# Designing a minibinder against thioredoxin domain-containing protein 17

The target was thioredoxin domain-containing protein 17.

Target sequence: MVIEHNVKGYDEFKTLVGELEQSEKPIFVLFSGGKDENGESWCPYCVTAEPVVHDALSKAPENAHFIHVDVGERSYWKDVNNPFRKDPKTHLVWVPTLLRWNTQKRVDSDRCSKKDLVEMVFEDDE

Starting binder sequence: SPPEEEDEDIDEEELEILLYMLAQYLLEQSERFGQPISEAEIARYARQFLEQFGINDPDRIAYYTQRLIRLVREAQAQHQHQ

Predicted structure:
């Protein structure tokens, strides 16, 4: 019951998330490494994480937004000036990173393949 | 085999900047959750981080892992004196 979005690159992501913030619905974001023309991702941890995260969407609040962000190619990711790294709201160190936008809830790297940890990101506070 | 790019290795100066950022991130997570980060966890993060930049040589991983451990400990010391 989440509303799924797919964007590529920082500018598309910032435009979309800025629009979605107006709705007051929770926004969850998975930042993932890109795939080449053969569908091969440069990010093996992302490949492993994507099905785990997608299966966990059933734990998210009704009508929440889920944004899958393709951060681009490895060469772009290597750039220290990468805006995903410099933006204080994303402050990415790794892909994959799963976070709840405008909160402190995030998991990263191989932890995005741990079902219980991923579900904790989607679940409301008790 | 993984695709090869013309500039496969990251510049050493850029890598130092990224390692510094990683050290600050790890300290922030440790403080946020109230748990000290062990050297084993630092080493695990170092390996995963370096692999993202195509660094898979064990000697380079070991070298940068030791640098990361040192950076985290230095950041911990500075943070505790503020």
């Amino acid at each position: 019951m989440v509303i799924e979005h797919n964007v590529k690159g920082y500018d598309e992501f910032k435009t979309l998330v800025g629009e979605l913030e107006q709705s007051e619905k929770p926004i969850f974001v998975l930042f993932s490494g890109g795939k080449d023309e053969n569908g091969e991702s440069w990010c093996p941890y992302c490949v492993t994480a994507e099905p785990v995260v997608h299966d966990a969407l059933s734990k998210a609040p009704e009508n929440a937004h889920f944004i899958h962000v393709d951060v681009g190619e490895r060469s772009y990711w290597k750039d220290v000036n990468n805006p995903f790294r410099k933006d204080p709201k994303t402050h990415l160190v790794w892909v994959p990173t799963l976070l709840r936008w405008n909160t402190q809830k995030r998991v990263d790297s191989d932890r995005c393949s741990k079902k219980d940890l991923v579900e904790m990101v989607f679940e409301d506070d008790e | 085999s993984p695709p090869e790019e013309e500039d496969e290795d990251i510049d050493e100066e850029e890598l130092e900047i990224l390692l510094y950022m990683l050290a600050q991130y790890l300290l922030e997570q440790s403080e946020r959750f109230g748990q000290p980060i062990s050297e084993a966890e630092i080493a695990r993060y170092a390996r995963q981080f370096l692999e993202q930049f195509g660094i898979n040589d064990p000697d380079r991983i070991a070298y940068y892992t030791q640098r990361l451990i040192r950076l985290v400990r230095e950041a911990q010391a500075q943070h505790q004196h503020q």

All structures and outcomes here were computed, and none was measured in an experiment.

## Design 1: I10S and F53Y

Together, I10S and F53Y were predicted to be neutral, so the starting binder remained the best design so far. The binder's Ile10, in a loop, had only grazed target Lys78, and serine made no lasting contact. On binder helix 2, Tyr53 rested against Lys78 as Phe53 had, suggesting that either ring could cover the lysine's hydrocarbon stem. Hydrogen bonds from binder Glu8 to target Lys78 and from binder Gln52 to target Trp77 disappeared at no evident net cost.

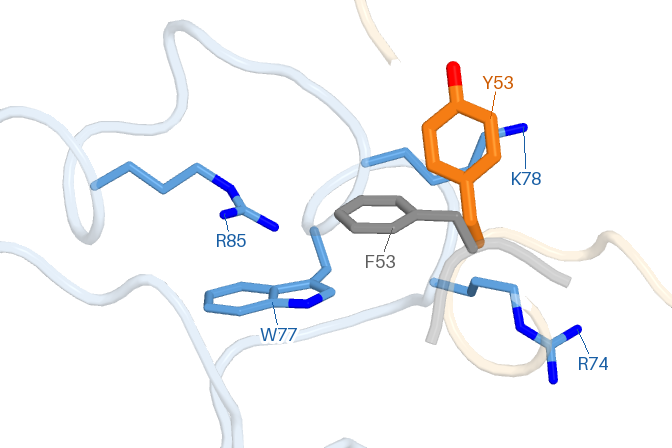
F53Y is shown near target Arg74, Trp77, Lys78 and Arg85, with the old side chain gray, the new one orange and target residues blue. Dashes in these pictures mark polar contacts in a single prediction; some don't hold up in repeat predictions, and the text doesn't count them.

## Design 2: L18E

L18E was predicted to impair binding and was dropped. Leu18, on binder helix 1, had lain against target Val80 and Arg85, whereas the mutant could not be placed reliably on the target. Glutamate might seem a natural partner for arginine, but it probably gave up nonpolar contact with the valine and put a charge where it was costly to shield from water.

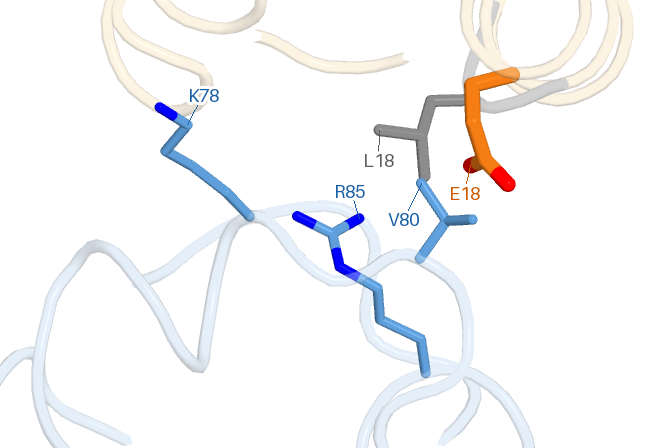
L18E is shown with target Lys78, Val80 and Arg85.

## Design 3: P3Q, Y25F, R32N and Q52R

The combination of P3Q, Y25F, R32N and Q52R was predicted to destabilize the complex and was not kept. Binder Pro3 had no regular partner, but the other three did. On helix 1, Tyr25 had touched target Val93 and hydrogen-bonded to Asp108, while Arg32 had bonded to the backbone of target Gln104. On helix 2, Gln52 had made hydrogen bonds with target Arg74, Trp77 and Val95.

The new binding arrangement was uncertain. Phenylalanine lacks tyrosine's hydroxyl, and Arg52 would bring positive charge near target Arg74, but no single mutation could be blamed.

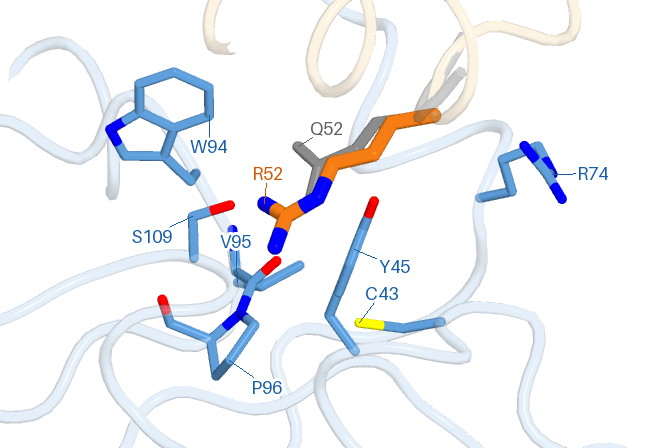
Q52R is shown with the variant laid onto the earlier design's pose, near target Cys43, Tyr45, Arg74, Trp94, Val95 and Ser109.

## Design 4: F53I

Predicted binding was essentially unchanged by F53I, and the starting binder stayed in place. Binder Ile53 still leaned on target Lys78, so this contact apparently did not need an aromatic ring. Elsewhere, binder Tyr25 reached target Trp94 and binder Gln52 reached target Trp42, while binder Gln48 lost touch with target Asp110. These shifts may have offset one another.

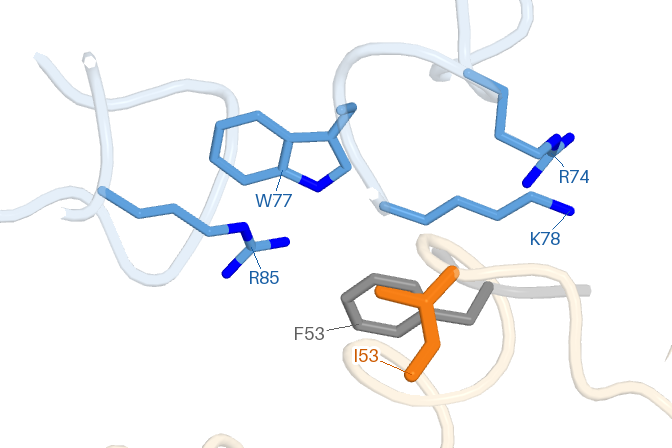
F53I is shown beside target Arg74, Trp77, Lys78 and Arg85.

## Design 5: E8P

E8P was predicted to be neutral and was not carried forward. Glu8, in the loop before binder helix 1, had formed a hydrogen bond to target Lys78 through its own backbone. Proline had no persistent partner, which suggested that this bond contributed little.

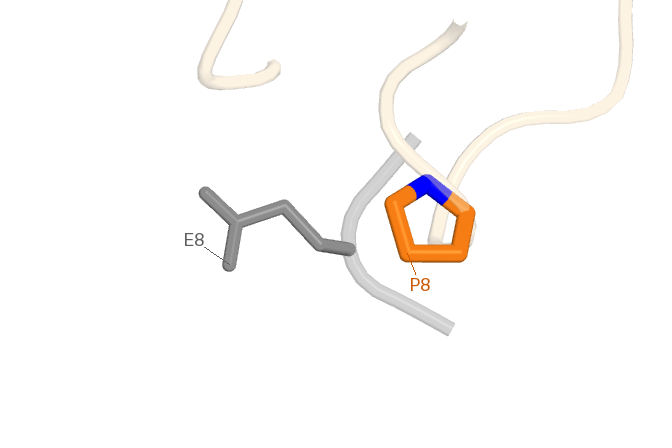
E8P is shown with the old binder laid onto the new pose and no target residue close enough to draw.

## Design 6: L22V, R32L, E51K and F53Y

Combining L22V, R32L, E51K and F53Y was predicted neither to improve nor to impair binding, so none was retained. On binder helix 1, Leu22 had contacted target Trp94, and the shorter valine met Val93 instead. Binder Leu32 stayed against target Gln104 without arginine's hydrogen bond. On helix 2, Lys51 lost the backbone-mediated bond that Glu51 had made to target Arg74, while Tyr53 remained on target Lys78.

Binder Glu8 also traded its backbone bond for a salt bridge with Lys78, and binder Tyr25 gained contact with target Arg106. Gains could have masked losses in this set.

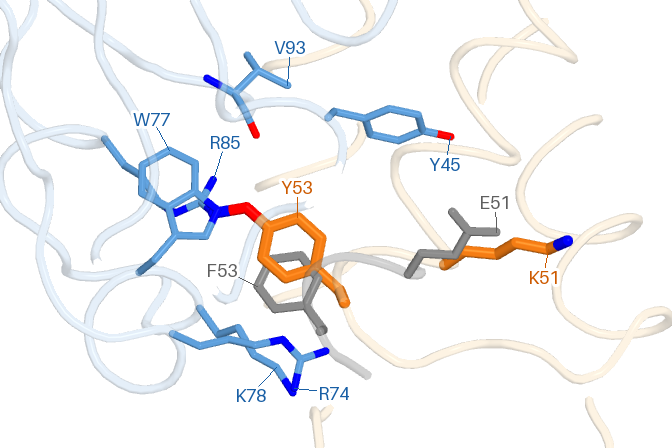
F53Y and E51K are shown among target Tyr45, Arg74, Trp77, Lys78, Arg85 and Val93.

## Design 7: E8Y and D9S

The pair E8Y and D9S was predicted to be about neutral, leaving the best design so far unchanged. Both mutations removed negative charge from the binder loop near target Lys78, to which Glu8 had bonded and which Asp9 had only brushed. The variant's position on the target was uncertain, so its contacts could not explain the outcome.

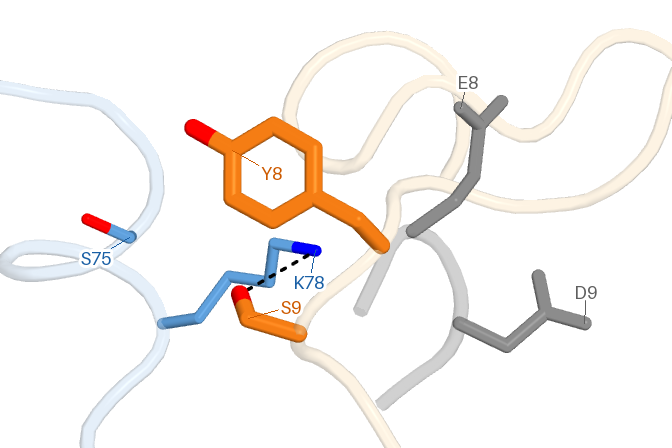
E8Y and D9S are shown near target Ser75 and Lys78.

## Design 8: D9L and L22K

D9L with L22K was predicted to be deleterious and was discarded. No dependable model of the complex emerged. Binder Asp9 had been marginal to the interface, whereas binder Leu22 had sat against target Trp94. A long, charged lysine in that nonpolar contact seemed the likelier problem, although neither mutation was tested alone.

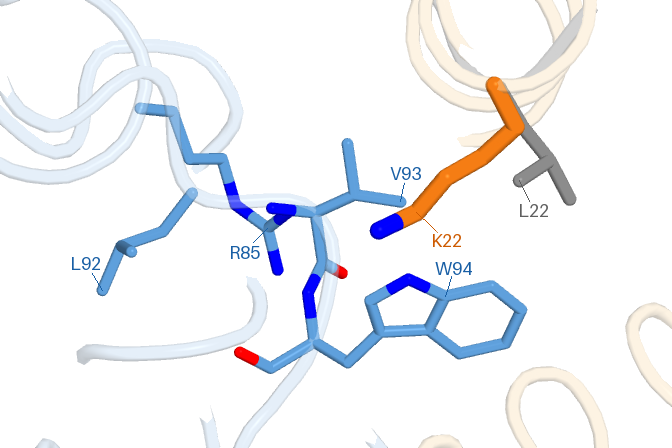
L22K is shown with the variant laid onto the earlier design's pose, near target Arg85, Leu92, Val93 and Trp94.

## Design 9: E8Y

On its own, E8Y left predicted binding much as it was and was not adopted. Binder Tyr8 lost the backbone bond to target Lys78 and found no stable replacement, while binder Tyr25 gained contact with target Trp94. With side chains as different as proline and tyrosine tolerated, position 8 appeared to matter little.

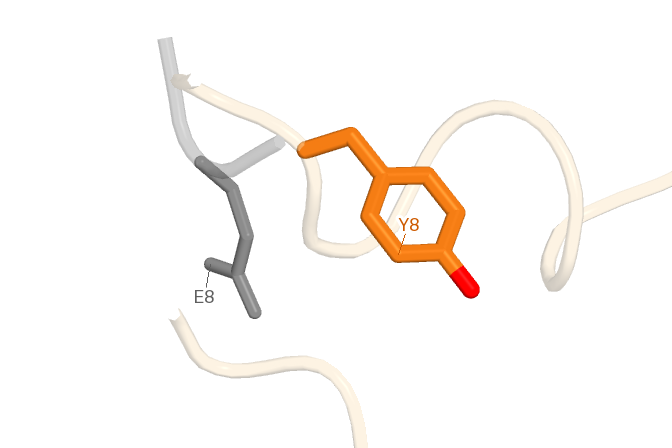
E8Y is shown with the old binder laid onto the new pose and no target residue within drawing range.

## Design 10: L22A

L22A was predicted to stabilize the complex, and this became the best design so far. Binder Ala22 still touched target Trp94, and binder Tyr25 and Leu26 now joined it there. Trimming leucine to a methyl group may have let the bulky indole ring settle against more of helix 1, and alanine also suits a helix well. The Tyr25 contact had already appeared in neutral designs, so it was unlikely to be the whole explanation.

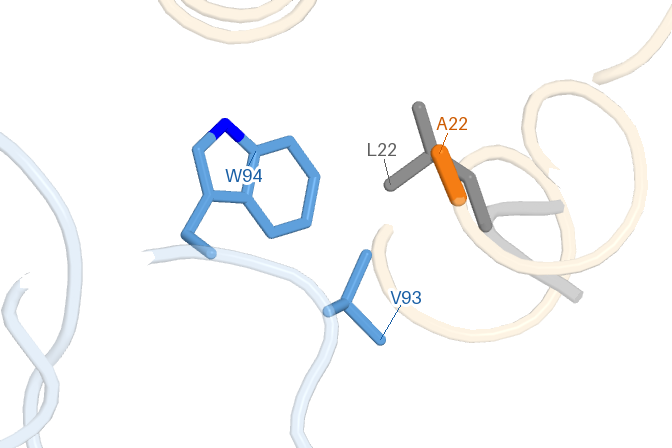
L22A is shown beside target Val93 and Trp94.

## Design 11: L18H and Q52I

Added to the L22A binder, L18H and Q52I were predicted to improve binding, and both were carried forward. Binder His18 preserved leucine's contacts with target Val80 and Arg85 and added hydrogen bonds to Arg85 and the Lys78 backbone. Unlike glutamate, histidine can offer a flat, uncharged ring with polar atoms, which plausibly suited this mixed surface.

Binder Ile52 gave up glutamine's hydrogen bonds to target Trp77 and Val95, kept its backbone bond to Arg74, and nestled against Trp42 and Cys43. Elsewhere, binder Glu14 gained a bond to the target Val80 backbone, while binder Phe49 lost contact with target Val93 and Trp94. The gain could not be assigned to either mutation alone.

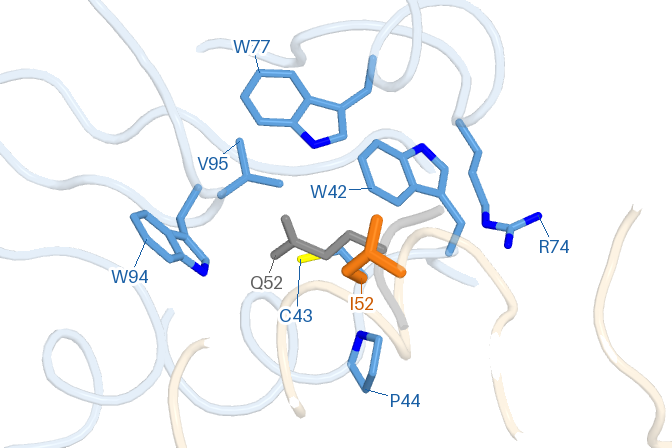
Q52I is shown among target Trp42, Cys43, Pro44, Arg74, Trp77, Trp94 and Val95.

## Design 12: A22Y and E41D

A22Y and E41D together were predicted to impair binding severely, and neither was kept. Binder Ala22 had fitted against target Trp94, and Glu41, on binder helix 2, had formed a salt bridge with target Arg111. The variant had no trustworthy placement. Tyrosine may have crowded the space that alanine had opened, and the shorter aspartate may have fallen short of the arginine.

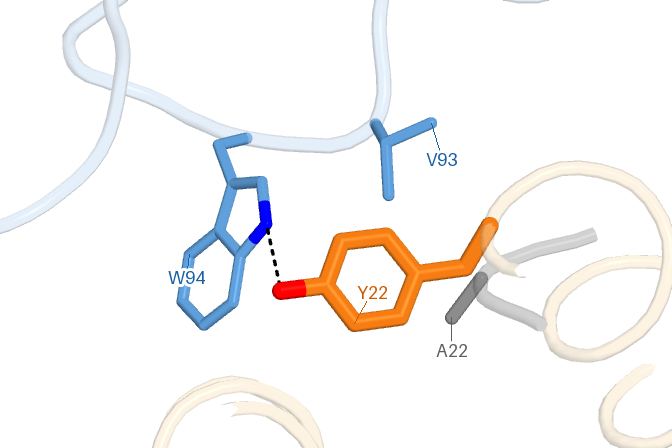
A22Y is shown next to target Val93 and Trp94.

## Design 13: I10W, I17N, M21F and Q48L

The set I10W, I17N, M21F and Q48L was predicted to be strongly deleterious and was abandoned. Binder Ile10 and Met21 had made only glancing contacts. Ile17, on helix 1, had covered target Val80, and Gln48, on helix 2, had lain against target Tyr45 while hydrogen-bonding to Ser109 and Asp110.

Asparagine would be a poor match for the valine, and leucine's side chain cannot form hydrogen bonds. Both were plausible causes, as was the added aromatic bulk, but the modelled complex was too uncertain to distinguish them.

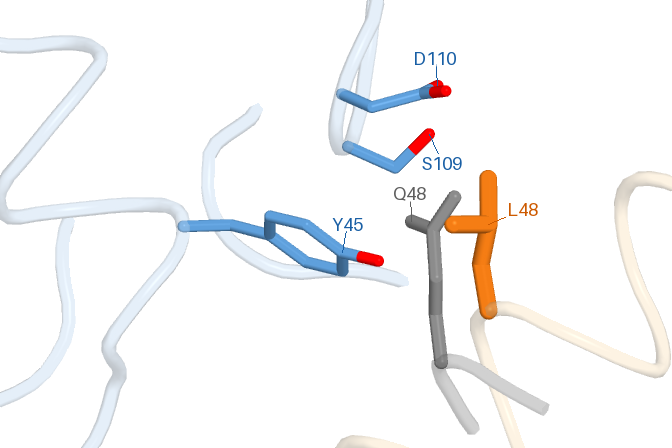
Q48L is shown with target Tyr45, Ser109 and Asp110.

## Design 14: Y45R

Y45R was predicted to be beneficial and gave a new best design so far. The binder's Tyr45, on helix 2, had touched target Trp94 and Ser109 and hydrogen-bonded to Asp108 and Arg111. Arginine kept the Trp94 contact and formed a salt bridge with Asp108. Its long stem and charged tip probably served both neighbors well enough to outweigh the like charge of target Arg111 nearby.

Binder Phe49 also regained contact with target Trp94, and binder Phe53 added a backbone bond to target Lys78, although binder Glu14 lost its bond to target Val80.

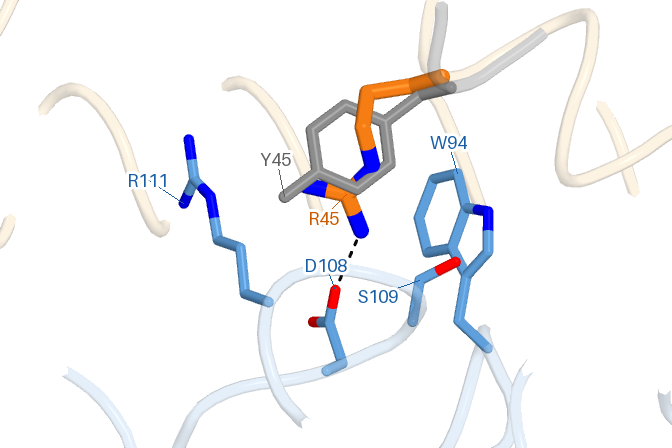
Y45R is shown among target Trp94, Asp108, Ser109 and Arg111.

## Design 15: I55V

I55V was predicted to be neutral, so the Y45R binder was retained. Neither side chain at this binder loop position had a consistent target contact. Binder Arg45 gained a backbone bond to target Trp94 and binder Phe53 lost its backbone bond to target Lys78, with no clear net effect.

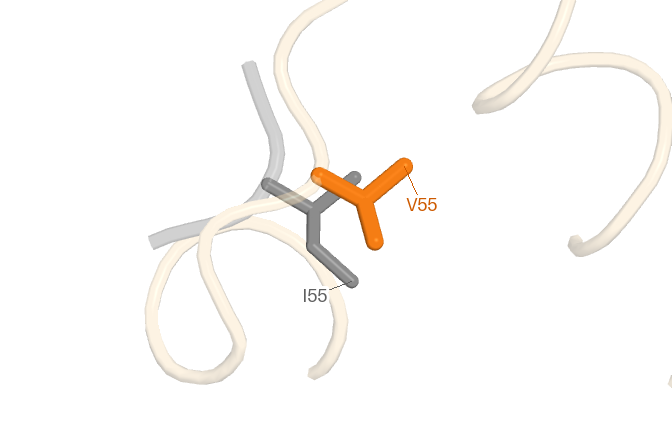
I55V is shown with no target residue near enough to draw.

## Design 16: R32I, F49L, I52Q and F53L

R32I, F49L, I52Q and F53L were jointly predicted to stabilize the complex, making this the best design so far. Binder Ile32 stayed against target Gln104 without arginine's hydrogen bond. Binder Leu49 and Leu53 preserved contact with target Trp94 and Lys78, respectively, though position 53 lost its backbone bond. The restored binder Gln52 kept the contact with target Trp42 and the bond to Arg74, and recovered its hydrogen bond to the Val95 backbone.

Binder Arg45 also gained a backbone bond to target Trp94, while binder Glu51 lost a bond to target Tyr45. The smaller leucines may have let helix 2 seat more comfortably, but no individual contribution was isolated.

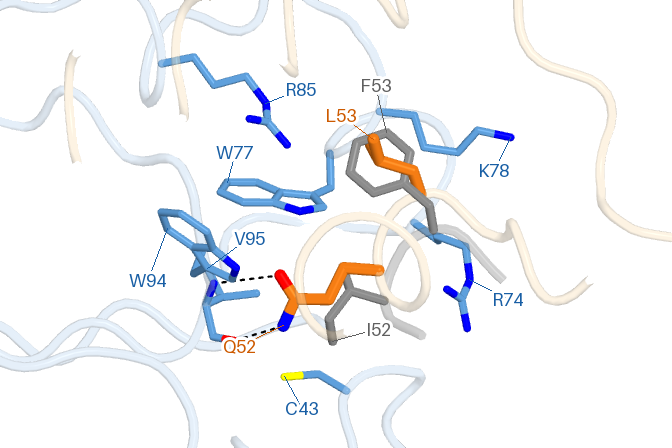
I52Q and F53L are shown among target Cys43, Arg74, Trp77, Lys78, Arg85, Trp94 and Val95.

## Design 17: M21L

M21L was predicted to have no appreciable effect on binding and was not kept. Met21, on binder helix 1, had skimmed target Val93, and leucine made similarly faint contact with Val80 and Val93. Binder Glu14 regained its bond to the Val80 backbone without evident benefit.

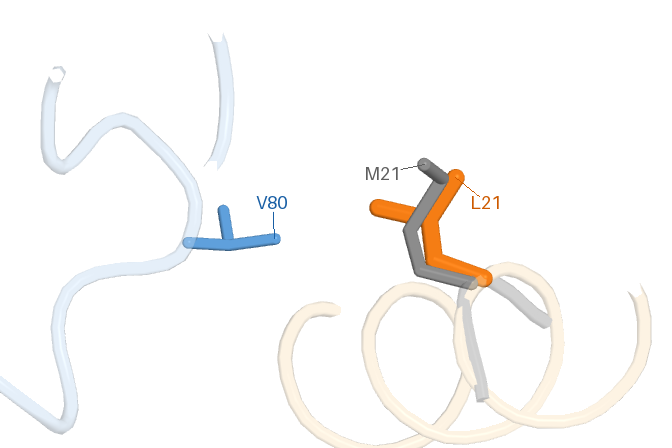
M21L is shown near target Val80.

## The final design

Design 16 was the best overall, with a confidently modelled interface and far better predicted binding than the starting binder. It carried L18H, L22A, R32I, Y45R, F49L and F53L, with position 52 back at glutamine.

Final binder sequence: SPPEEEDEDIDEEELEIHLYMAAQYLLEQSEIFGQPISEAEIARRARQLLEQLGINDPDRIAYYTQRLIRLVREAQAQHQHQ

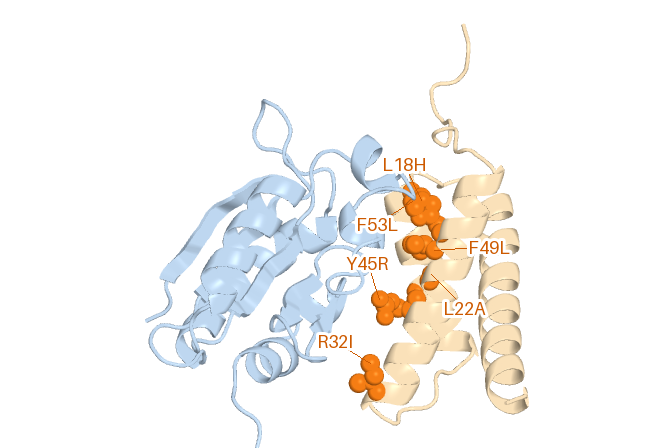
The final complex is shown with the target pale blue, the binder pale orange and side chains that differ from the start as orange spheres.

## What this target wants from a binder

The predictions favored a close fit around target Trp94, supplied by binder Ala22, Tyr25, Leu26, Arg45 and Leu49. Single mutations gave the firmest support to a small side chain at 22 and to an arginine at 45 that could reach target Asp108.

Around this center, the favored binder placed Ile17 and His18 against target Val80, with the histidine also bonding to Lys78 and Arg85. Binder Tyr25, Arg44 and Gln48 provided polar partners for target Asp108, Ser109 and Asp110, while binder Gln52 bonded to target Arg74 and Val95. Binder position 53 accepted several aromatic or aliphatic side chains against target Lys78, and isoleucine served at 32 against target Gln104. The substitutions tried alone at binder positions 8, 21 and 55 mattered little.

The predictions disfavored glutamate at binder position 18. With less certainty, because the mutations came in groups, they also argued against lysine or tyrosine at 22, asparagine at 17, arginine at 52, and removing the hydrogen-bonding groups of Tyr25 or Gln48.